The binder covers a largely hydrophobic stretch of β-strands, with flanking helices and loops, on the hemin import ATP-binding protein HmuV from Enterobacterales. Everything said here about structure and binding comes from computer prediction, not from measurement.

The target sequence is: MAEVAGLTGCGGLLDRSYLHLSGGEQQRVQLARVLAQLWRDGEPQGFLFLDEPTSALDLYHQQHILRLLHRLTRQGKLMVCTVLHDLNQASLWADRIILLHRGSLVAQGIPQQVLNTETLQHWYGAELIVHTATPHQRPQVMLLP

The starting design, a 63-residue minibinder, is: MEEIEIIVEDDDEELLELIRDELNKAGGRAEIDMKLPAKEVYPIVKVMVEYPPGTFFIVIKIN

Each candidate carries a mutation in the binder and is compared with the incumbent, the best design so far.

What happens on changing glutamate 3 to glutamine? This loop residue forms a salt bridge with the target's Arg40. Predicted binding is weaker. Gln3 holds no steady contact, probably because a neutral amide attracts arginine less than a carboxylate does, and binder Asp10 now lies near the like-charged target Asp51.

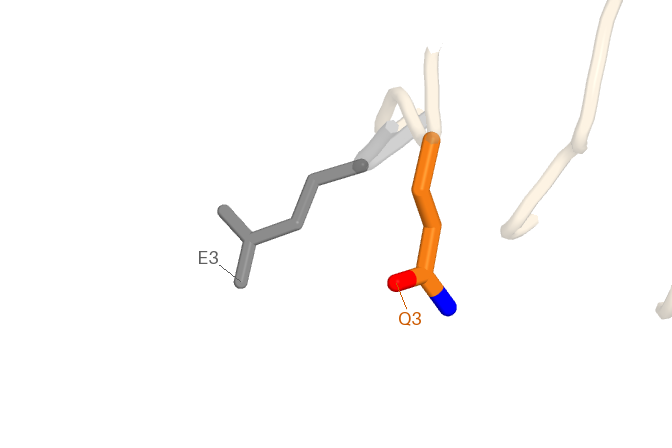
Glutamate 3 to glutamine, with no target residue in range; in close-ups the old side chain is gray, the new one orange and target residues blue. These views use one predicted model apiece and draw its polar contacts as dashes; some don't hold up in repeat predictions, and the text doesn't count them.

How does isoleucine 58 to leucine fare? From the binder's second strand, Ile58 rests against target Leu84, Ala90, Trp93 and Ala94, and its backbone bonds to Arg96 and Ile98. Predicted affinity falls sharply, and the candidate cannot be placed reliably. The two side chains are isomers, so shape or isoleucine's greater preference for strands probably matters.

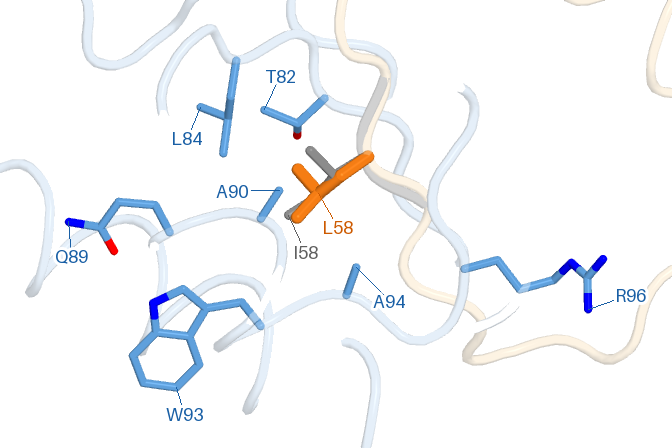
Isoleucine 58 to leucine, beside target Leu84, Ala90, Trp93 and Ala94.

What about threonine 55 to asparagine? In the loop just before that strand, Thr55 shares a backbone hydrogen bond with target Val80. The modelled interface deteriorates, leaving the binder's position uncertain. Asparagine can make the same backbone bond, but threonine's branched side chain may better hold the chain extended.

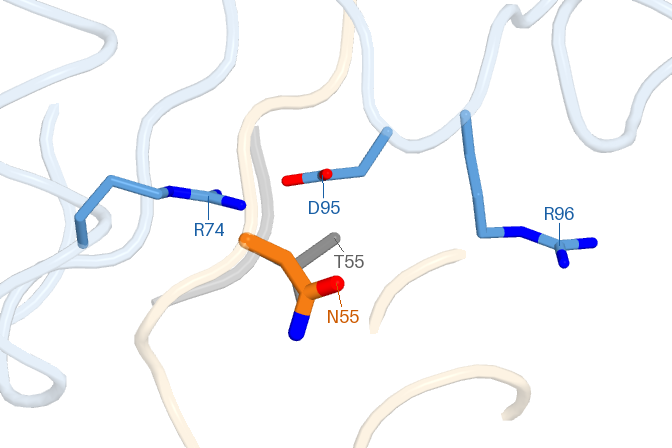
Threonine 55 to asparagine, near target Arg74, Asp95 and Arg96.

What follows from tyrosine 51 to glutamine? This loop tyrosine lies against target Arg96 and hydrogen-bonds to it. Predicted binding is weaker. The binder shifts and Gln51 finds no lasting partner, suggesting that a polar tip is not enough without the ring's reach and flat surface.

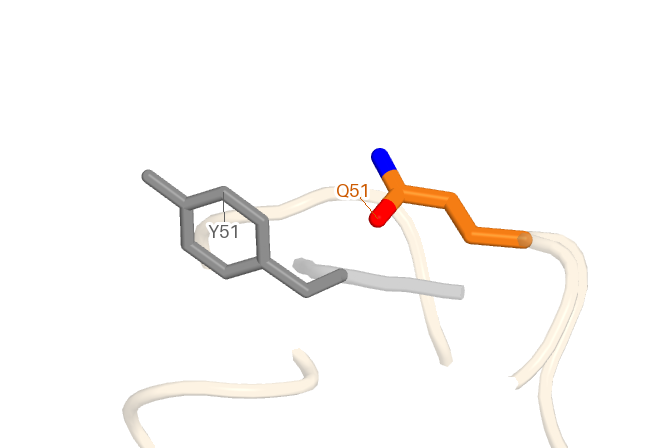
Tyrosine 51 to glutamine, with no target residue close enough to draw.

And tyrosine 51 to phenylalanine, which keeps the ring that meets target Arg96 and removes the hydroxyl? Predicted affinity falls. Again the binder moves and the residue loses steady contact. The ring and its hydroxyl appear to be needed together.

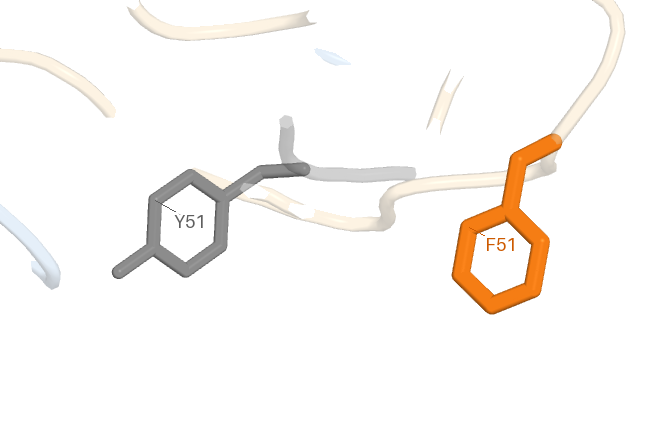
Tyrosine 51 to phenylalanine, with no target residue in range.

What does phenylalanine 56 to proline do? On the second strand, Phe56 sits among target Leu69, His70, Thr73, Val80, Thr82 and Trp93, while its backbone bonds to Asp95 and Arg96. The modelled interface deteriorates badly, and no dependable placement emerges. Proline lacks both the aromatic ring and a backbone NH, so it probably disrupts packing and strand pairing at once.

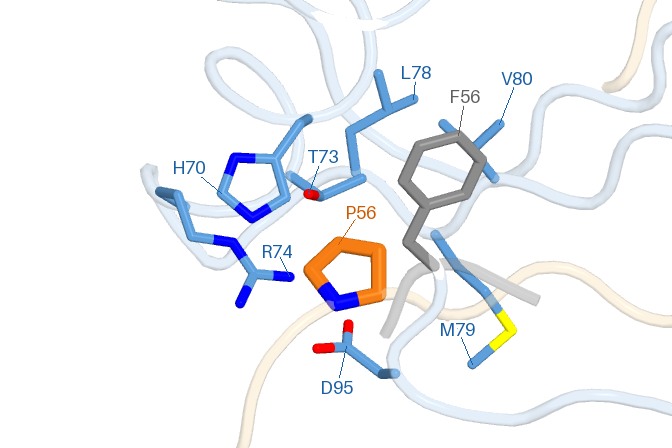
Phenylalanine 56 to proline, near target His70, Thr73, Val80 and Asp95.

How does phenylalanine 56 to serine behave in that same target pocket, with the backbone NH retained? Predicted binding is much weaker, and the arrangement of the complex is again doubtful. An ordinary backbone seems insufficient when the side chain is too small and polar to fill the space.

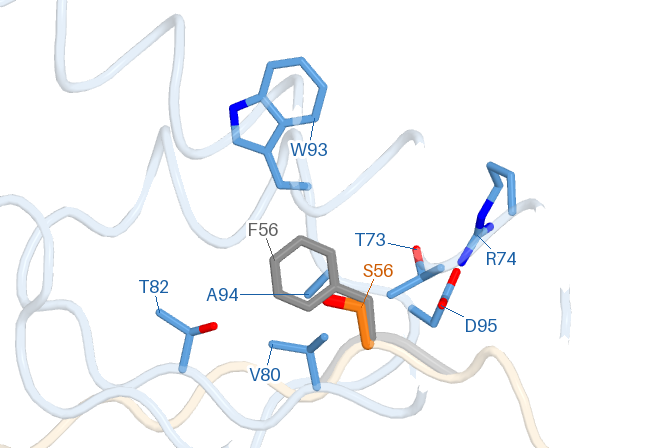
Phenylalanine 56 to serine, near target Thr73, Val80, Thr82 and Trp93.

What comes of proline 53 to glutamate? This loop proline leans on target Lys77. Predicted affinity falls, with no reliable binding position. Although glutamate could in principle pair with lysine, proline's stiffening of the loop may be worth more.

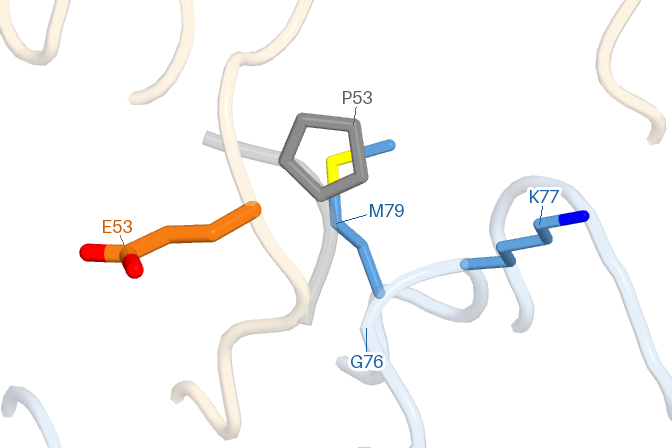
Proline 53 to glutamate, beside target Gly76, Lys77 and Met79.

Where does isoleucine 62 to leucine lead? At the end of the second strand, Ile62 touches target Leu99, His101, Trp123 and Tyr124, with backbone bonds to Leu100 and Arg102. The modelled interface deteriorates and the placement becomes uncertain. As at position 58, branching close to the backbone may suit the strand better.

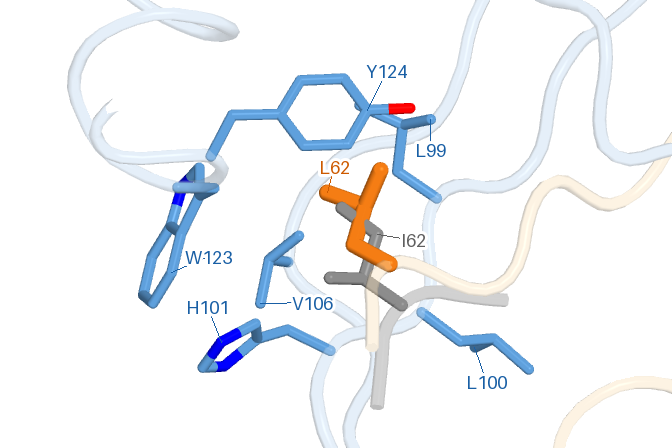
Isoleucine 62 to leucine, among target Leu99, His101, Trp123 and Tyr124.

What is the effect of leucine 16 to isoleucine? From the binder's first helix, Leu16 contacts target Phe49. Predicted affinity rises sharply, and this candidate becomes the incumbent. Ile16 itself has no steady target contact. Instead, binder Ala26 meets target Phe47, and binder Arg29 lies against target Arg40 and makes a backbone bond with Phe47. Binder Gly54 loses its bond to target Leu78, and binder Ile62 its contact with target Leu99. The benefit seems indirect, perhaps a repacking of the binder that presents a different segment to the target.

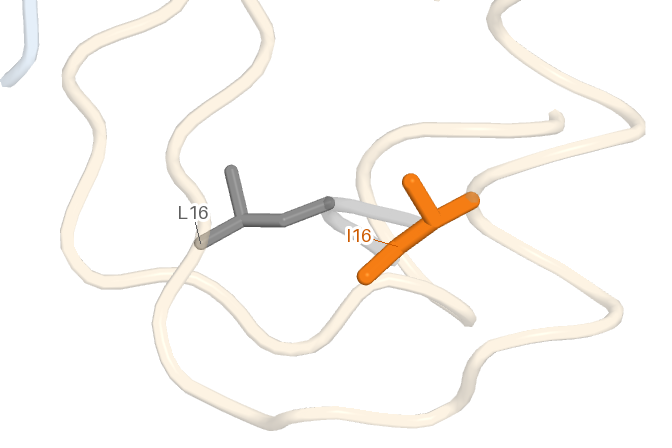
Leucine 16 to isoleucine, with no target residue near enough to show.

With Ile16 carried forward, what does phenylalanine 56 to tyrosine bring? The old ring occupies the target pocket that includes Leu69, Thr82 and Trp93. The modelled interface improves, making this the new incumbent. Tyr56 preserves the packing and backbone bonds and adds a hydrogen bond to target Thr82, while binder Glu40 now touches target Leu100. Unlike serine, tyrosine probably fills the pocket while offering a hydroxyl to its polar wall.

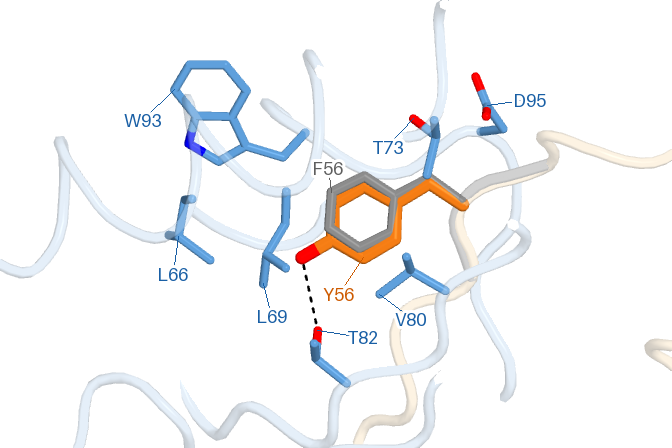
Phenylalanine 56 to tyrosine, surrounded by target Leu69, Thr73, Val80, Thr82 and Trp93.

On this design with Ile16 and Tyr56, how does isoleucine 60 to phenylalanine do? In the second strand, Ile60 nestles against target Leu84, His85, Leu87, Ala90 and Leu99, bonding through its backbone to Ile98 and Leu100. Predicted binding is far weaker, and the model cannot settle on a position. The rigid ring is probably too bulky here.

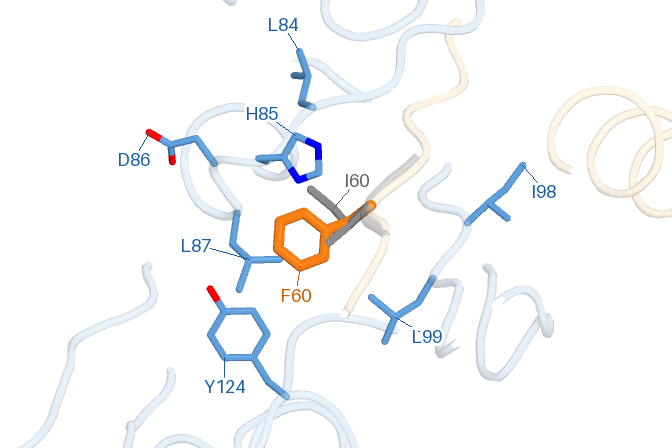
Isoleucine 60 to phenylalanine, near target Leu84, His85, Leu87 and Leu99.

What happens with methionine 34 to asparagine? In the incumbent, this loop residue lies on target Phe49 and Val83. Predicted affinity falls steeply. Asn34 has no stable contact, the binder shifts, and its Ala26 leaves target Phe47. A short polar side chain is likely a poor match for this greasy patch.

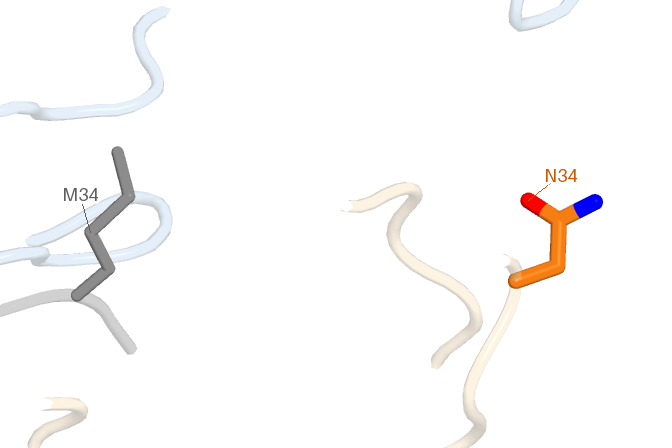
Methionine 34 to asparagine, with no target residue within drawing distance.

What about arginine 29 to glutamine? On the binder's first strand, Arg29 touches target Leu38 and the like-charged Arg40, and bonds to the backbones of Gln37 and Phe47. Predicted binding is essentially unchanged, so the incumbent stays. Gln29 keeps the packing and the Phe47 bond, and now bonds to Arg40 and the Leu38 backbone. Relief of charge repulsion may be offset elsewhere, as binder Glu40 loses touch with target Leu100.

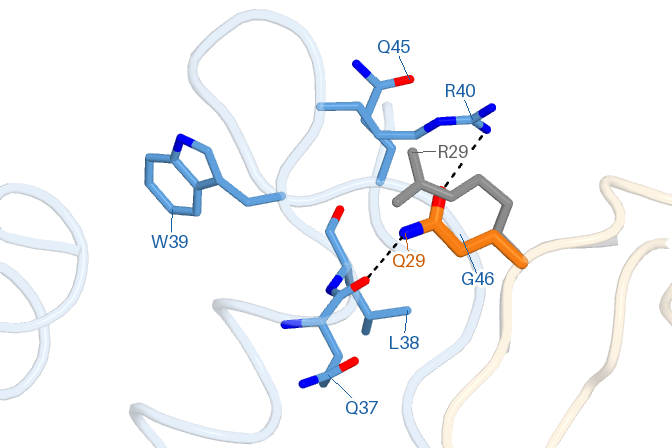
Arginine 29 to glutamine, beside target Gln37, Leu38 and Arg40.

How does lysine 35 to tyrosine turn out? This loop lysine makes a hydrogen bond, involving the backbone, with target Asp51. The modelled interface deteriorates greatly. Tyr35 lies on target Phe49 instead, while binder Leu23 loses Phe49 and binder Ala26 loses Phe47. The ring may compete for an occupied surface, and losing a positive charge near Asp51 could also hurt.

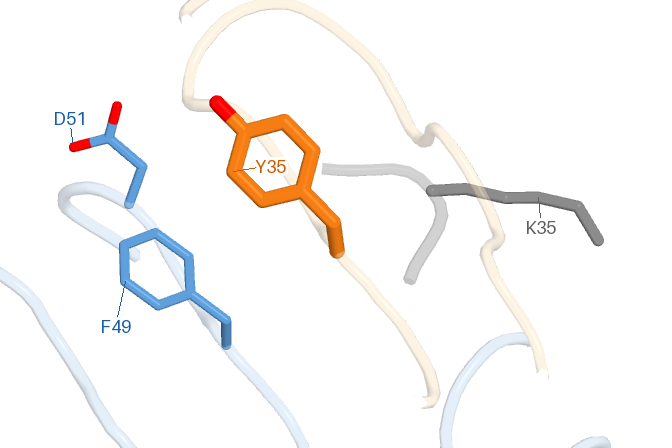
Lysine 35 to tyrosine, with target Phe49 and Asp51.

What results from aspartate 33 to leucine? In the first strand, Asp33 pairs backbone to backbone with target Phe49 and Asp51. Predicted binding is much weaker. The binder moves, Leu33 has no lasting contact, and binder Leu23 and Ala26 lose their holds on target Phe49 and Phe47, respectively. The lost bonds did not use the side chain, so the contacts leave the cause unclear.

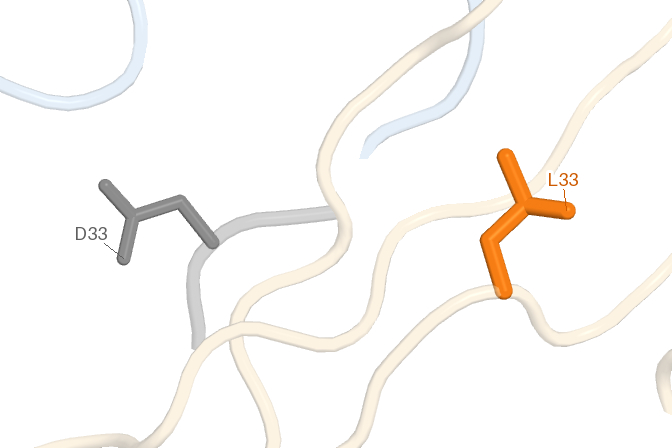
Aspartate 33 to leucine, with no target residue close enough to appear.

What does phenylalanine 57 to tryptophan yield? From the second strand, Phe57 covers target Met79, Cys81, Arg96 and Ile98, with backbone bonds to Val80 and Thr82. Predicted affinity falls a long way. Trp57 keeps all these partners, but the binder shifts and its Leu23 and Ala26 come off target Phe47. The larger ring probably pushes the rest of the binder out of place.

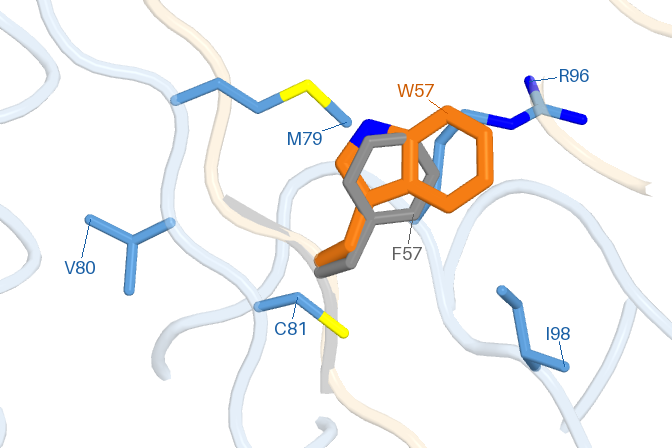
Phenylalanine 57 to tryptophan, against target Met79, Cys81, Arg96 and Ile98.

How does tyrosine 51 to glutamate compare? In the incumbent, Tyr51 rests on target Arg96 and hydrogen-bonds to both it and Gln108. The modelled interface deteriorates severely. The binder shifts, and Glu51 forms no steady contact, not even a salt bridge with Arg96. Charge apparently cannot replace the combination of ring and hydroxyl.

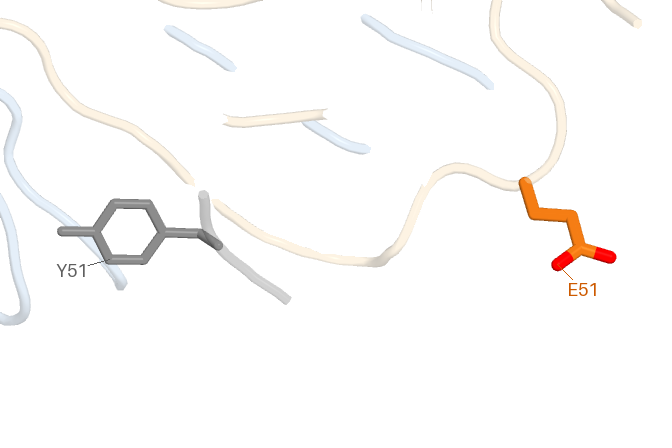
Tyrosine 51 to glutamate, with no target residue drawn.

What comes of methionine 34 to tryptophan, where the old side chain spans target Phe49 and Val83? Predicted binding is far weaker. Trp34 touches only Phe49, and binder Glu40 and Ile44 lose target Leu100 and Ile98, respectively. Taken with asparagine, this suggests that the site needs a slim, flexible shape as well as hydrophobicity.

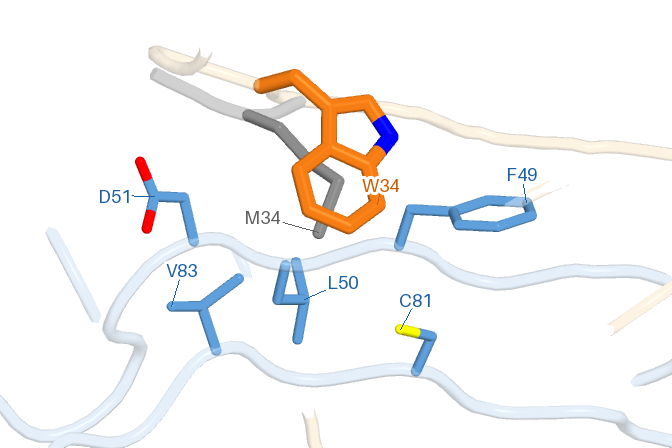
Methionine 34 to tryptophan, near target Phe49, Asp51, Cys81 and Val83.

The best design overall combines leucine 16 to isoleucine with phenylalanine 56 to tyrosine. Its interface is modelled with confidence, and its predicted binding is much stronger than that of the starting design.

Its sequence is: MEEIEIIVEDDDEELIELIRDELNKAGGRAEIDMKLPAKEVYPIVKVMVEYPPGTYFIVIKIN

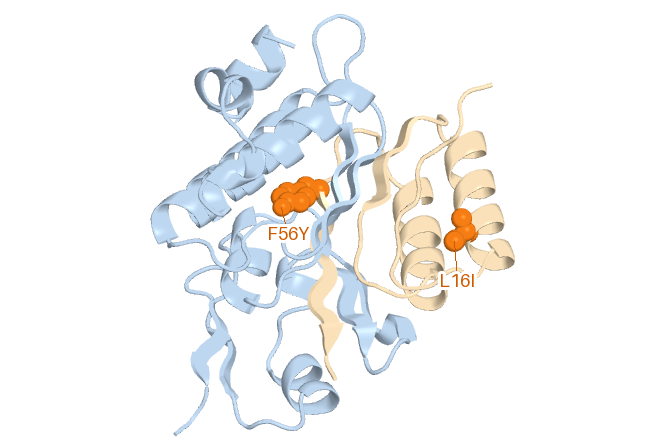
The whole final complex, with the target pale blue, the binder pale orange and side chains that differ from the start as orange spheres.

For this target, the predictions favor a binder that joins its β-sheet. Binder residues 55 to 62 pair with target Val80 to Leu84 on one side and Asp95 to Arg102 on the other. Along this stretch, the preferred side chains are threonine at 55, tyrosine at 56 to fill the pocket and bond to target Thr82, phenylalanine at 57, and isoleucine at 58, 60 and 62. Just upstream, the models favor proline at 53 and, facing target Arg96, tyrosine at 51.

Binder residues 29 to 35 form a second pairing, with target Phe47, Phe49 and Asp51. Here the predictions favor keeping Asp33, Met34 and Lys35, while position 29 accepts arginine or glutamine. Isoleucine at 16 appears to support this arrangement without touching the target. The models argue against extra bulk at 34, 57 and 60, serine or proline at 56, and leucine in place of isoleucine at 58 or 62.